A binder for PorC, a subunit of clostridial pyruvate synthase, faces a mixed chemical problem. The site combines an exposed β-strand edge, whose backbone offers hydrogen bonds, with a nonpolar helix face and acidic side chains nearby. All structures and binding effects described here are evaluated in silico, not measured.

The target sequence is MRQELVAAGFGGQGIILLGITACVAAGLYDGKMVAQTQSYGPASRGGACRTDVVISDEEIDYAKALSPDVMVLMSEQARDSYLSEVRPQESIVIIDSTLVKEVPNEIRNVYYIPATEIAEIKFGQSMVANMVMLGAISAITELFSYEALKGAIKDVVNNKFIDVNLKALAEGYEYGKSLVGGTV

The starting 65-residue minibinder is DPYIVIIIQFRKGGIVIYFYSSSDIDEEDREKLEDLAQKRVKRLKPKNAGKNVEVKYYNKPSLLQ

Here is the predicted structure of the unmutated complex.
Amino acid sequence: MRQELVAAGFGGQGIILLGITACVAAGLYDGKMVAQTQSYGPASRGGACRTDVVISDEEIDYAKALSPDVMVLMSEQARDSYLSEVRPQESIVIIDSTLVKEVPNEIRNVYYIPATEIAEIKFGQSMVANMVMLGAISAITELFSYEALKGAIKDVVNNKFIDVNLKALAEGYEYGKSLVGGTV
Amino acid sequence: DPYIVIIIQFRKGGIVIYFYSSSDIDEEDREKLEDLAQKRVKRLKPKNAGKNVEVKYYNKPSLLQ
């Protein structure tokens, strides 16, 4: 089964690191075929940043997301640019609610994660909001296992920052679990 | 339109990194991104169970995957 994730936000929010970490988790630790795509253009300096992560049990013939199963939005500019690519009834849309207020009511499966707020309050640094979000993505979508994400962080994150990123991941995972558990 | 596209792909035979660039990309920016990609390969190669890690370059965007 081919699954397509798109994550987008502003430059500096660690969107590319989020995508690479997901790619390593799914590929190296969960043993899937994975393709991670990142795009750069001079006209979008300081504009939206996007990564595509395609995960499959089969070899991947086309690396860009065509019809995202999961759309992760960490800025309003990214929402405005990319939300139209989702399937309103089927796609899971995950929002950093600190920075993105809402999405249209037609989107059926929306999850609000105050990832930037959690990063700032719990860790004193908004730059780990991407890892809070990644933990929530794992809990909500199960595209990659939480254990795989822990391994991937150790591989891709600078050694100095591994511990804070692992803790941020755990916070996001617990928050996401609370949303899909339906009891809290 | 994107001026550069980087694809990291985990395949049955190993990891492949594809670099696609438009003809008008700044050479300095391209070199910085290529250096970053090579550093990521170096970090992952020992953990990829001895499987191959390749980098491929294309001057025009072509997502032939």

The binder's first strand pairs with the target's strand from Val34 to Tyr40, and its helix lies alongside. Each design mutates the running best, initially this starting binder.

R43Q changes a helix arginine that hydrogen-bonds to the backbone of the target's Asp155 and Val157. The mutation is predicted to be harmless, though no improvement, and is not kept. Gln43 only grazes the target's Asp155 and Val156, so those bonds appear dispensable.

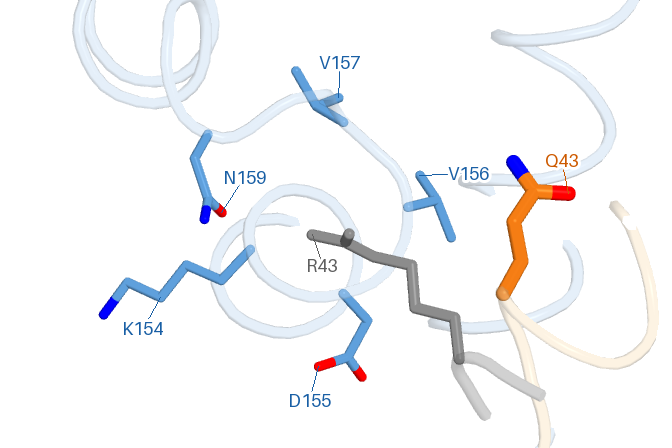
R43Q near the target's Asp155 and Val157, with the old side chain gray, the new one orange and target residues blue. Dashes in these pictures mark polar contacts in a single prediction; the discussion ignores those that don't recur across predictions.

In F10T/K47N/L63V, Phe10 starts out against the target's Cys23, Val24, Gly27 and Leu28, Lys47 forms a salt bridge with its Asp155, and Leu63 brushes its Tyr62. Predicted binding is far weaker, and the binder cannot be placed reliably. Losing the ring's nonpolar cover, the charge pair, or both could be responsible.

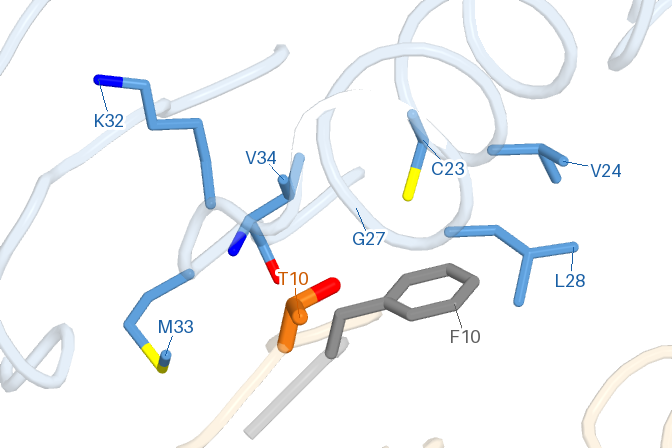
F10T, laid onto the earlier pose, beside the target's Cys23, Val24, Gly27 and Leu28.

Y3H/R43Q/Q65R repeats the arginine mutation and replaces Tyr3, which skims the target's Tyr40 and Pro42, and Gln65, which skims its Tyr62. Predicted binding is stronger, making this the running best. His3 pairs its backbone with the target's Tyr40 and rests on Gly41 and Pro42, while the Arg65 backbone bonds to the target's Lys64. Since R43Q alone was neutral, the better-anchored ends probably explain the gain.

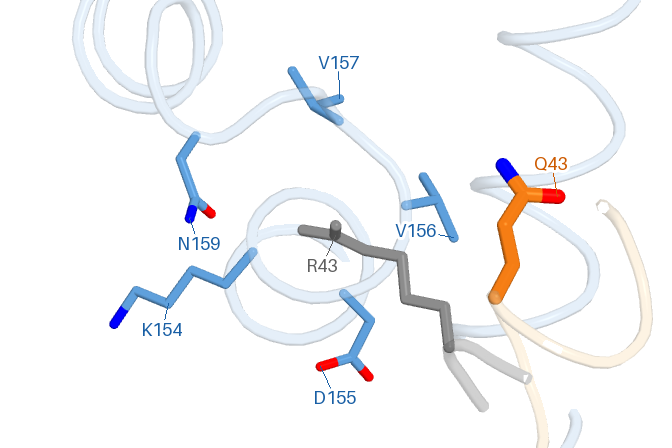
R43Q beside the target's Asp155, Val156 and Val157.

P2I/I4V/R11Q/K12Y alters both ends of the first strand. Pro2 touches the target's Ser39, Ile4 pairs with its Tyr40, Arg11 and Lys12 engage its Glu59, and Lys12 also meets its Met33. The set is predicted to be very harmful, leaving no dependable pose. Removing positive charge beside a glutamate is one plausible cause.

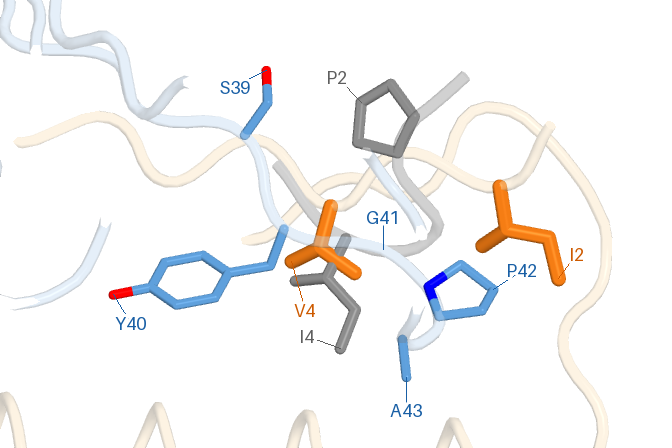
I4V and P2I near the target's Ser39, Tyr40 and Pro42.

H3L/I8Q/L36E/A49P replaces His3, seated on the target's Gly41 and Pro42, and Ile8, which meets its Cys23 and pairs with its Gln36. Binder Leu36 and Ala49 make no lasting contact. With stronger predicted binding, this becomes the running best. Leu3 and Gln8 keep their predecessors' contacts, and binder Arg40 gains a hydrogen bond to the target's Gln36, although some packing elsewhere is lost. No single mutation can be credited.

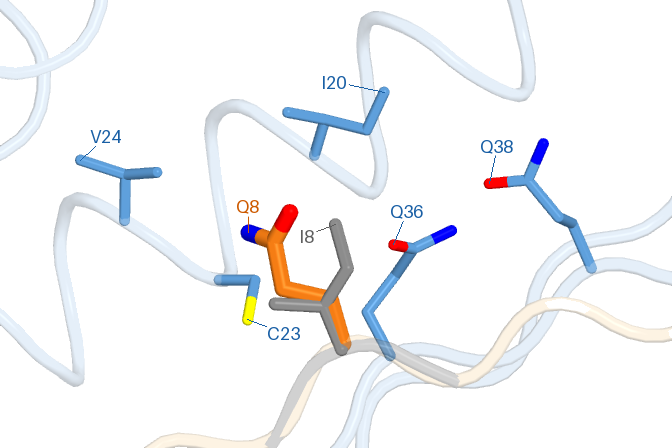
I8Q among the target's Ile20, Cys23 and Gln36.

In D1Y/Q9F/K12H/Q43K, the replaced Gln9 lies on the target's Ala35 and hydrogen-bonds to its Ile60 backbone. Lys12 meets the target's Met33 and Glu59, while Asp1 grazes its Pro42 and Gln43 its Asp155 and Val156. Predicted binding is much weaker, and the model settles on no clear arrangement. Phenylalanine lacks glutamine's side-chain donor, which may contribute.

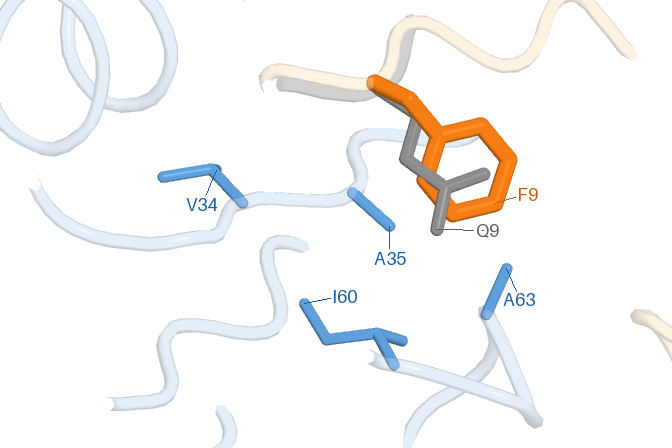
Q9F near the target's Ala35 and Ile60.

Q8M/Q9R/E31K revisits Gln8, beside the target's Cys23, and Gln9, bonded to its Ile60; binder Glu31 has no steady partner. Predicted binding is about unchanged, so the running best stands. Met8 additionally reaches the target's Ile20, but binder Arg40 loses hydrogen bonds. Arg9 retains the Ile60 bond, suggesting that another long donor can serve there.

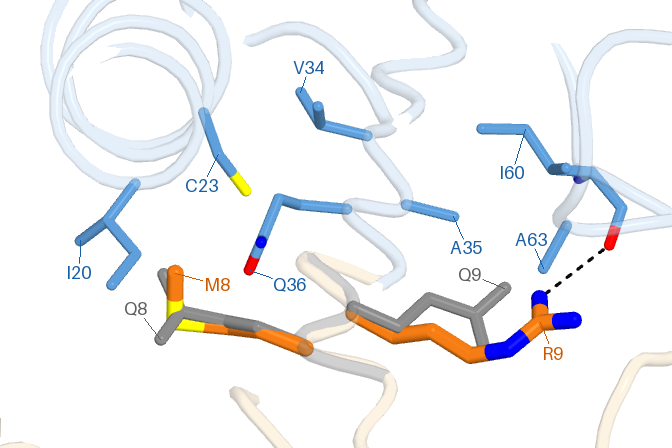
Q8M and Q9R with the target's Ile20, Cys23, Ala35 and Ile60.

I25A trims a loop residue that makes no sustained contact with the target. It is predicted to be helpful and is carried forward. Ala25 also stays clear of the target, so contacts do not explain the gain.

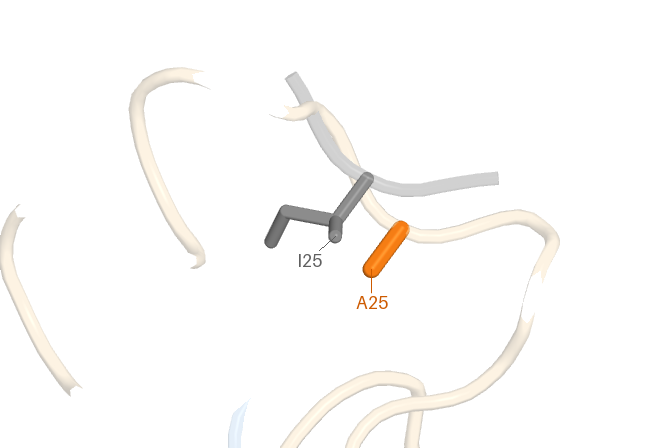
I25A, with no target residue close enough to draw.

P2N/Q9L/R40S replaces Pro2, loosely beside the target's Ser39 to Gly41, Gln9, bonded to its Ile60, and Arg40, resting on its Ile20. Much weaker binding is predicted, with the binder's placement uncertain. Leucine offers no side-chain hydrogen bond, and serine is probably too short to reach Ile20.

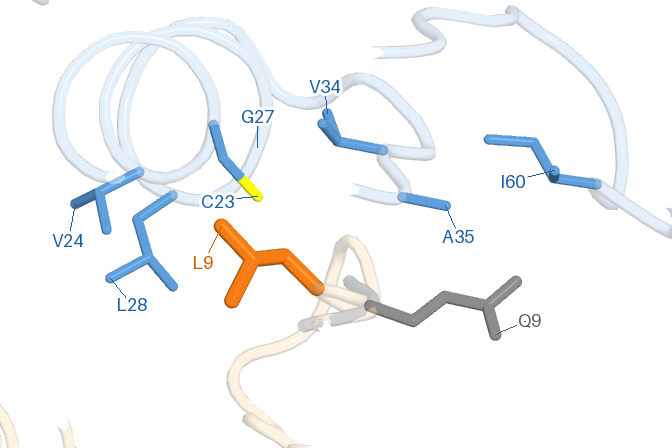
Q9L near the target's Val34, Ala35 and Ile60.

I15V/F19V/V41G shrinks residues in the binder's second strand and helix, none steadily touching the target. Predicted binding is weaker. The replacements likewise stay off the interface; smaller side chains and a helix glycine may loosen the fold that supports it.

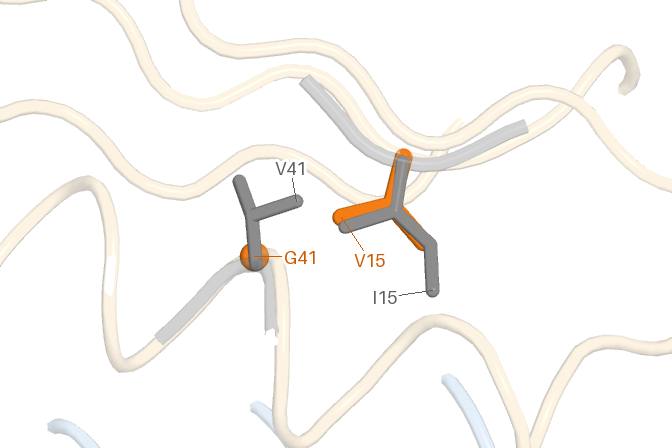
I15V and V41G, with no target residue within drawing range.

Q9P/F10P/R40F changes the residues contacting the target's Ile60, its Cys23 to Leu28 patch and its Ile20, respectively. This combination is predicted to be severely harmful, and no convincing complex emerges. Proline has no backbone NH, so consecutive prolines likely disrupt strand pairing.

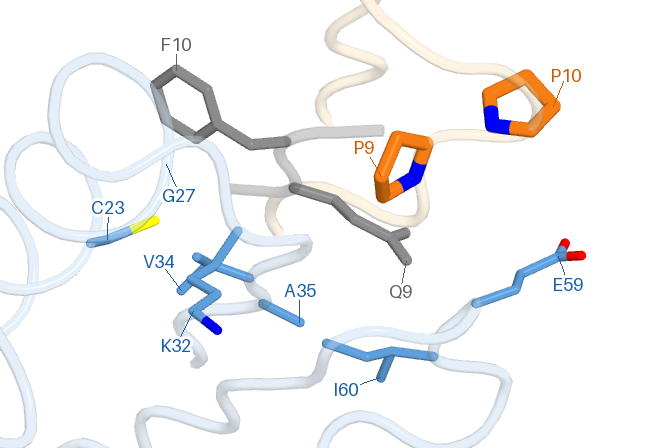
F10P and Q9P, laid onto the earlier pose, near the target's Cys23, Val34 and Ile60.

In I6Q/F10Y/L63E/L64V, Ile6 originally pairs with and lies against the target's Gln38, Phe10 covers the helix patch, Leu63 touches the target's Lys64, and binder Leu64 has no regular partner. Predicted binding is far weaker. Gln6 and Tyr10 nevertheless keep the same contacts, while Glu63 loses its own. Placing polar groups where hydrocarbon sat may carry a desolvation cost.

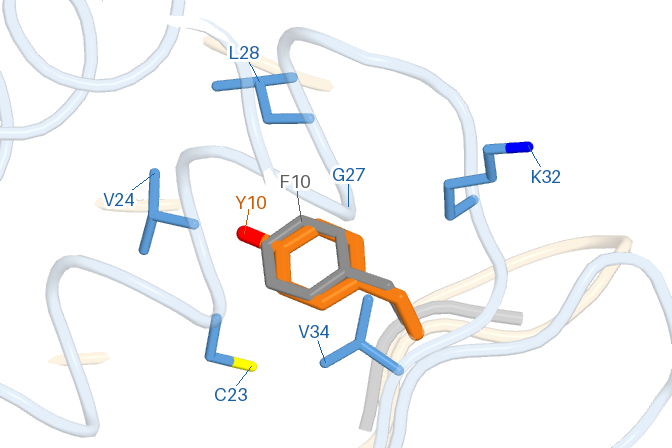
F10Y against the target's Cys23, Val24, Gly27 and Leu28.

I7V/R11A/Q43N/R65H shortens Ile7, which sits on the target's Thr37 and Ala63, along with Arg11, Gln43 and Arg65, which engage its Glu59, Val156 backbone and Tyr62. The result is predicted to be harmful. Val7 no longer reaches Ala63, the salt bridge disappears, Asn43 and His65 make only glancing contact, and binder Leu3 loses its hold. Several losses probably add up.

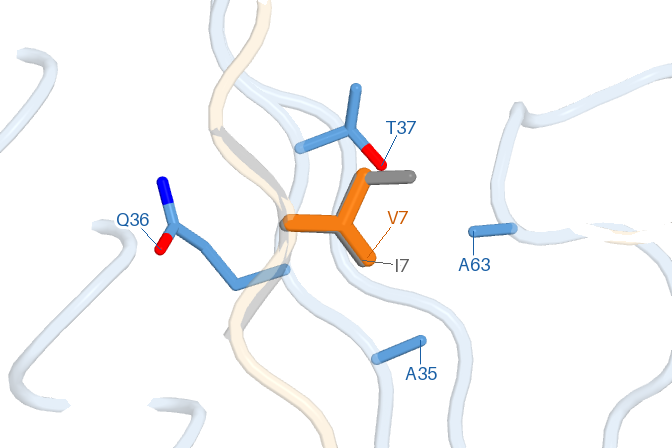
I7V near the target's Thr37 and Ala63.

Q9D/F10W/L33F mutates Gln9 at the target's Ile60, Phe10 on its helix patch and Leu33 on its Tyr40. Predicted binding is far weaker. Phe33 additionally reaches the target's Ile16 and Gln38, but Asp9 gives up the Ile60 bond for contact with the target's Met33. Trp10 covers the patch without pairing with Val34, and binder Leu3 detaches. Extra bulk apparently cannot replace strand pairing.

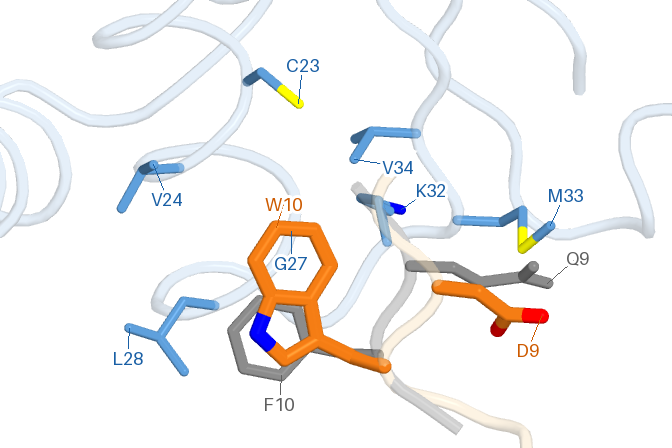
F10W and Q9D, with the old binder laid onto the new pose, near the target's Cys23, Leu28 and Val34.

L3I swaps the leucine that pairs with the target's Tyr40 and rests on its Gly41 and Pro42. The mutation is predicted to be neutral and is not adopted. Ile3 makes the same contacts, so branching seems unimportant here.

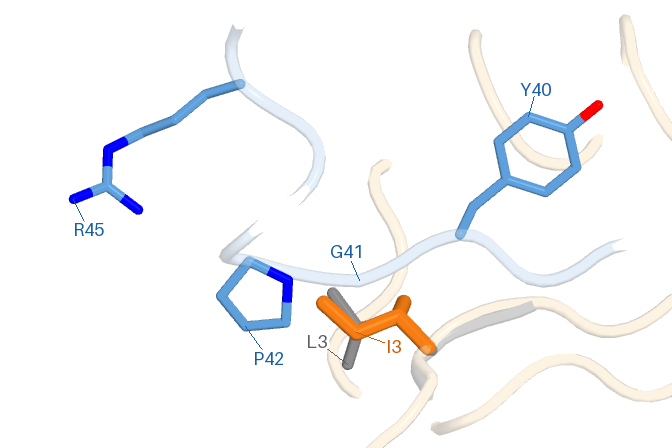
L3I beside the target's Tyr40, Gly41 and Pro42.

The best design overall carries Y3L/I8Q/I25A/L36E/R43Q/A49P/Q65R, with a confidently modelled interface and far stronger predicted binding than the start.

Its sequence is DPLIVIIQQFRKGGIVIYFYSSSDADEEDREKLEDEAQKRVKQLKPKNPGKNVEVKYYNKPSLLR

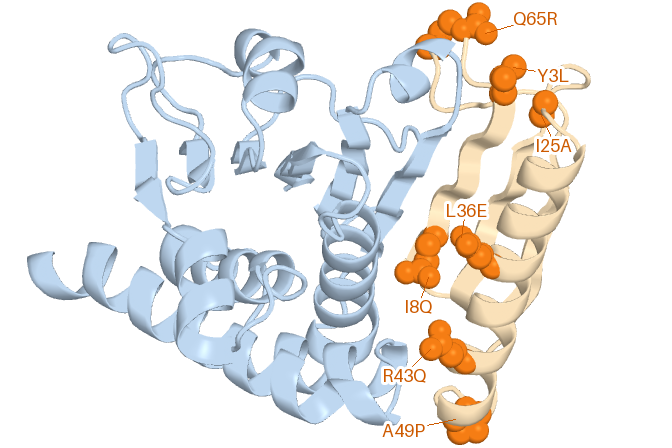
The final complex, with the target pale blue, the binder pale orange and mutated side chains as orange spheres.

For this target, the predictions favor unbroken strand pairing from binder positions 3 to 10, with leucine or isoleucine at 3 and isoleucine at 4, 6 and 7. They favor phenylalanine at 10 over the target's helix patch and a long donor, glutamine or arginine, at 9 for its Ile60 backbone. Positions 8 and 43 are more forgiving. The best design also keeps Arg11 and Lys47 opposite the target's Glu59 and Asp155, with Leu33 on its Tyr40 and Arg40 on its Ile20.

The predictions disfavor strand prolines, nonpolar or acidic residues at 9, replacing Phe10, and shrinking the binder's likely core. These cautions come from combined mutations, so each residue's share remains uncertain.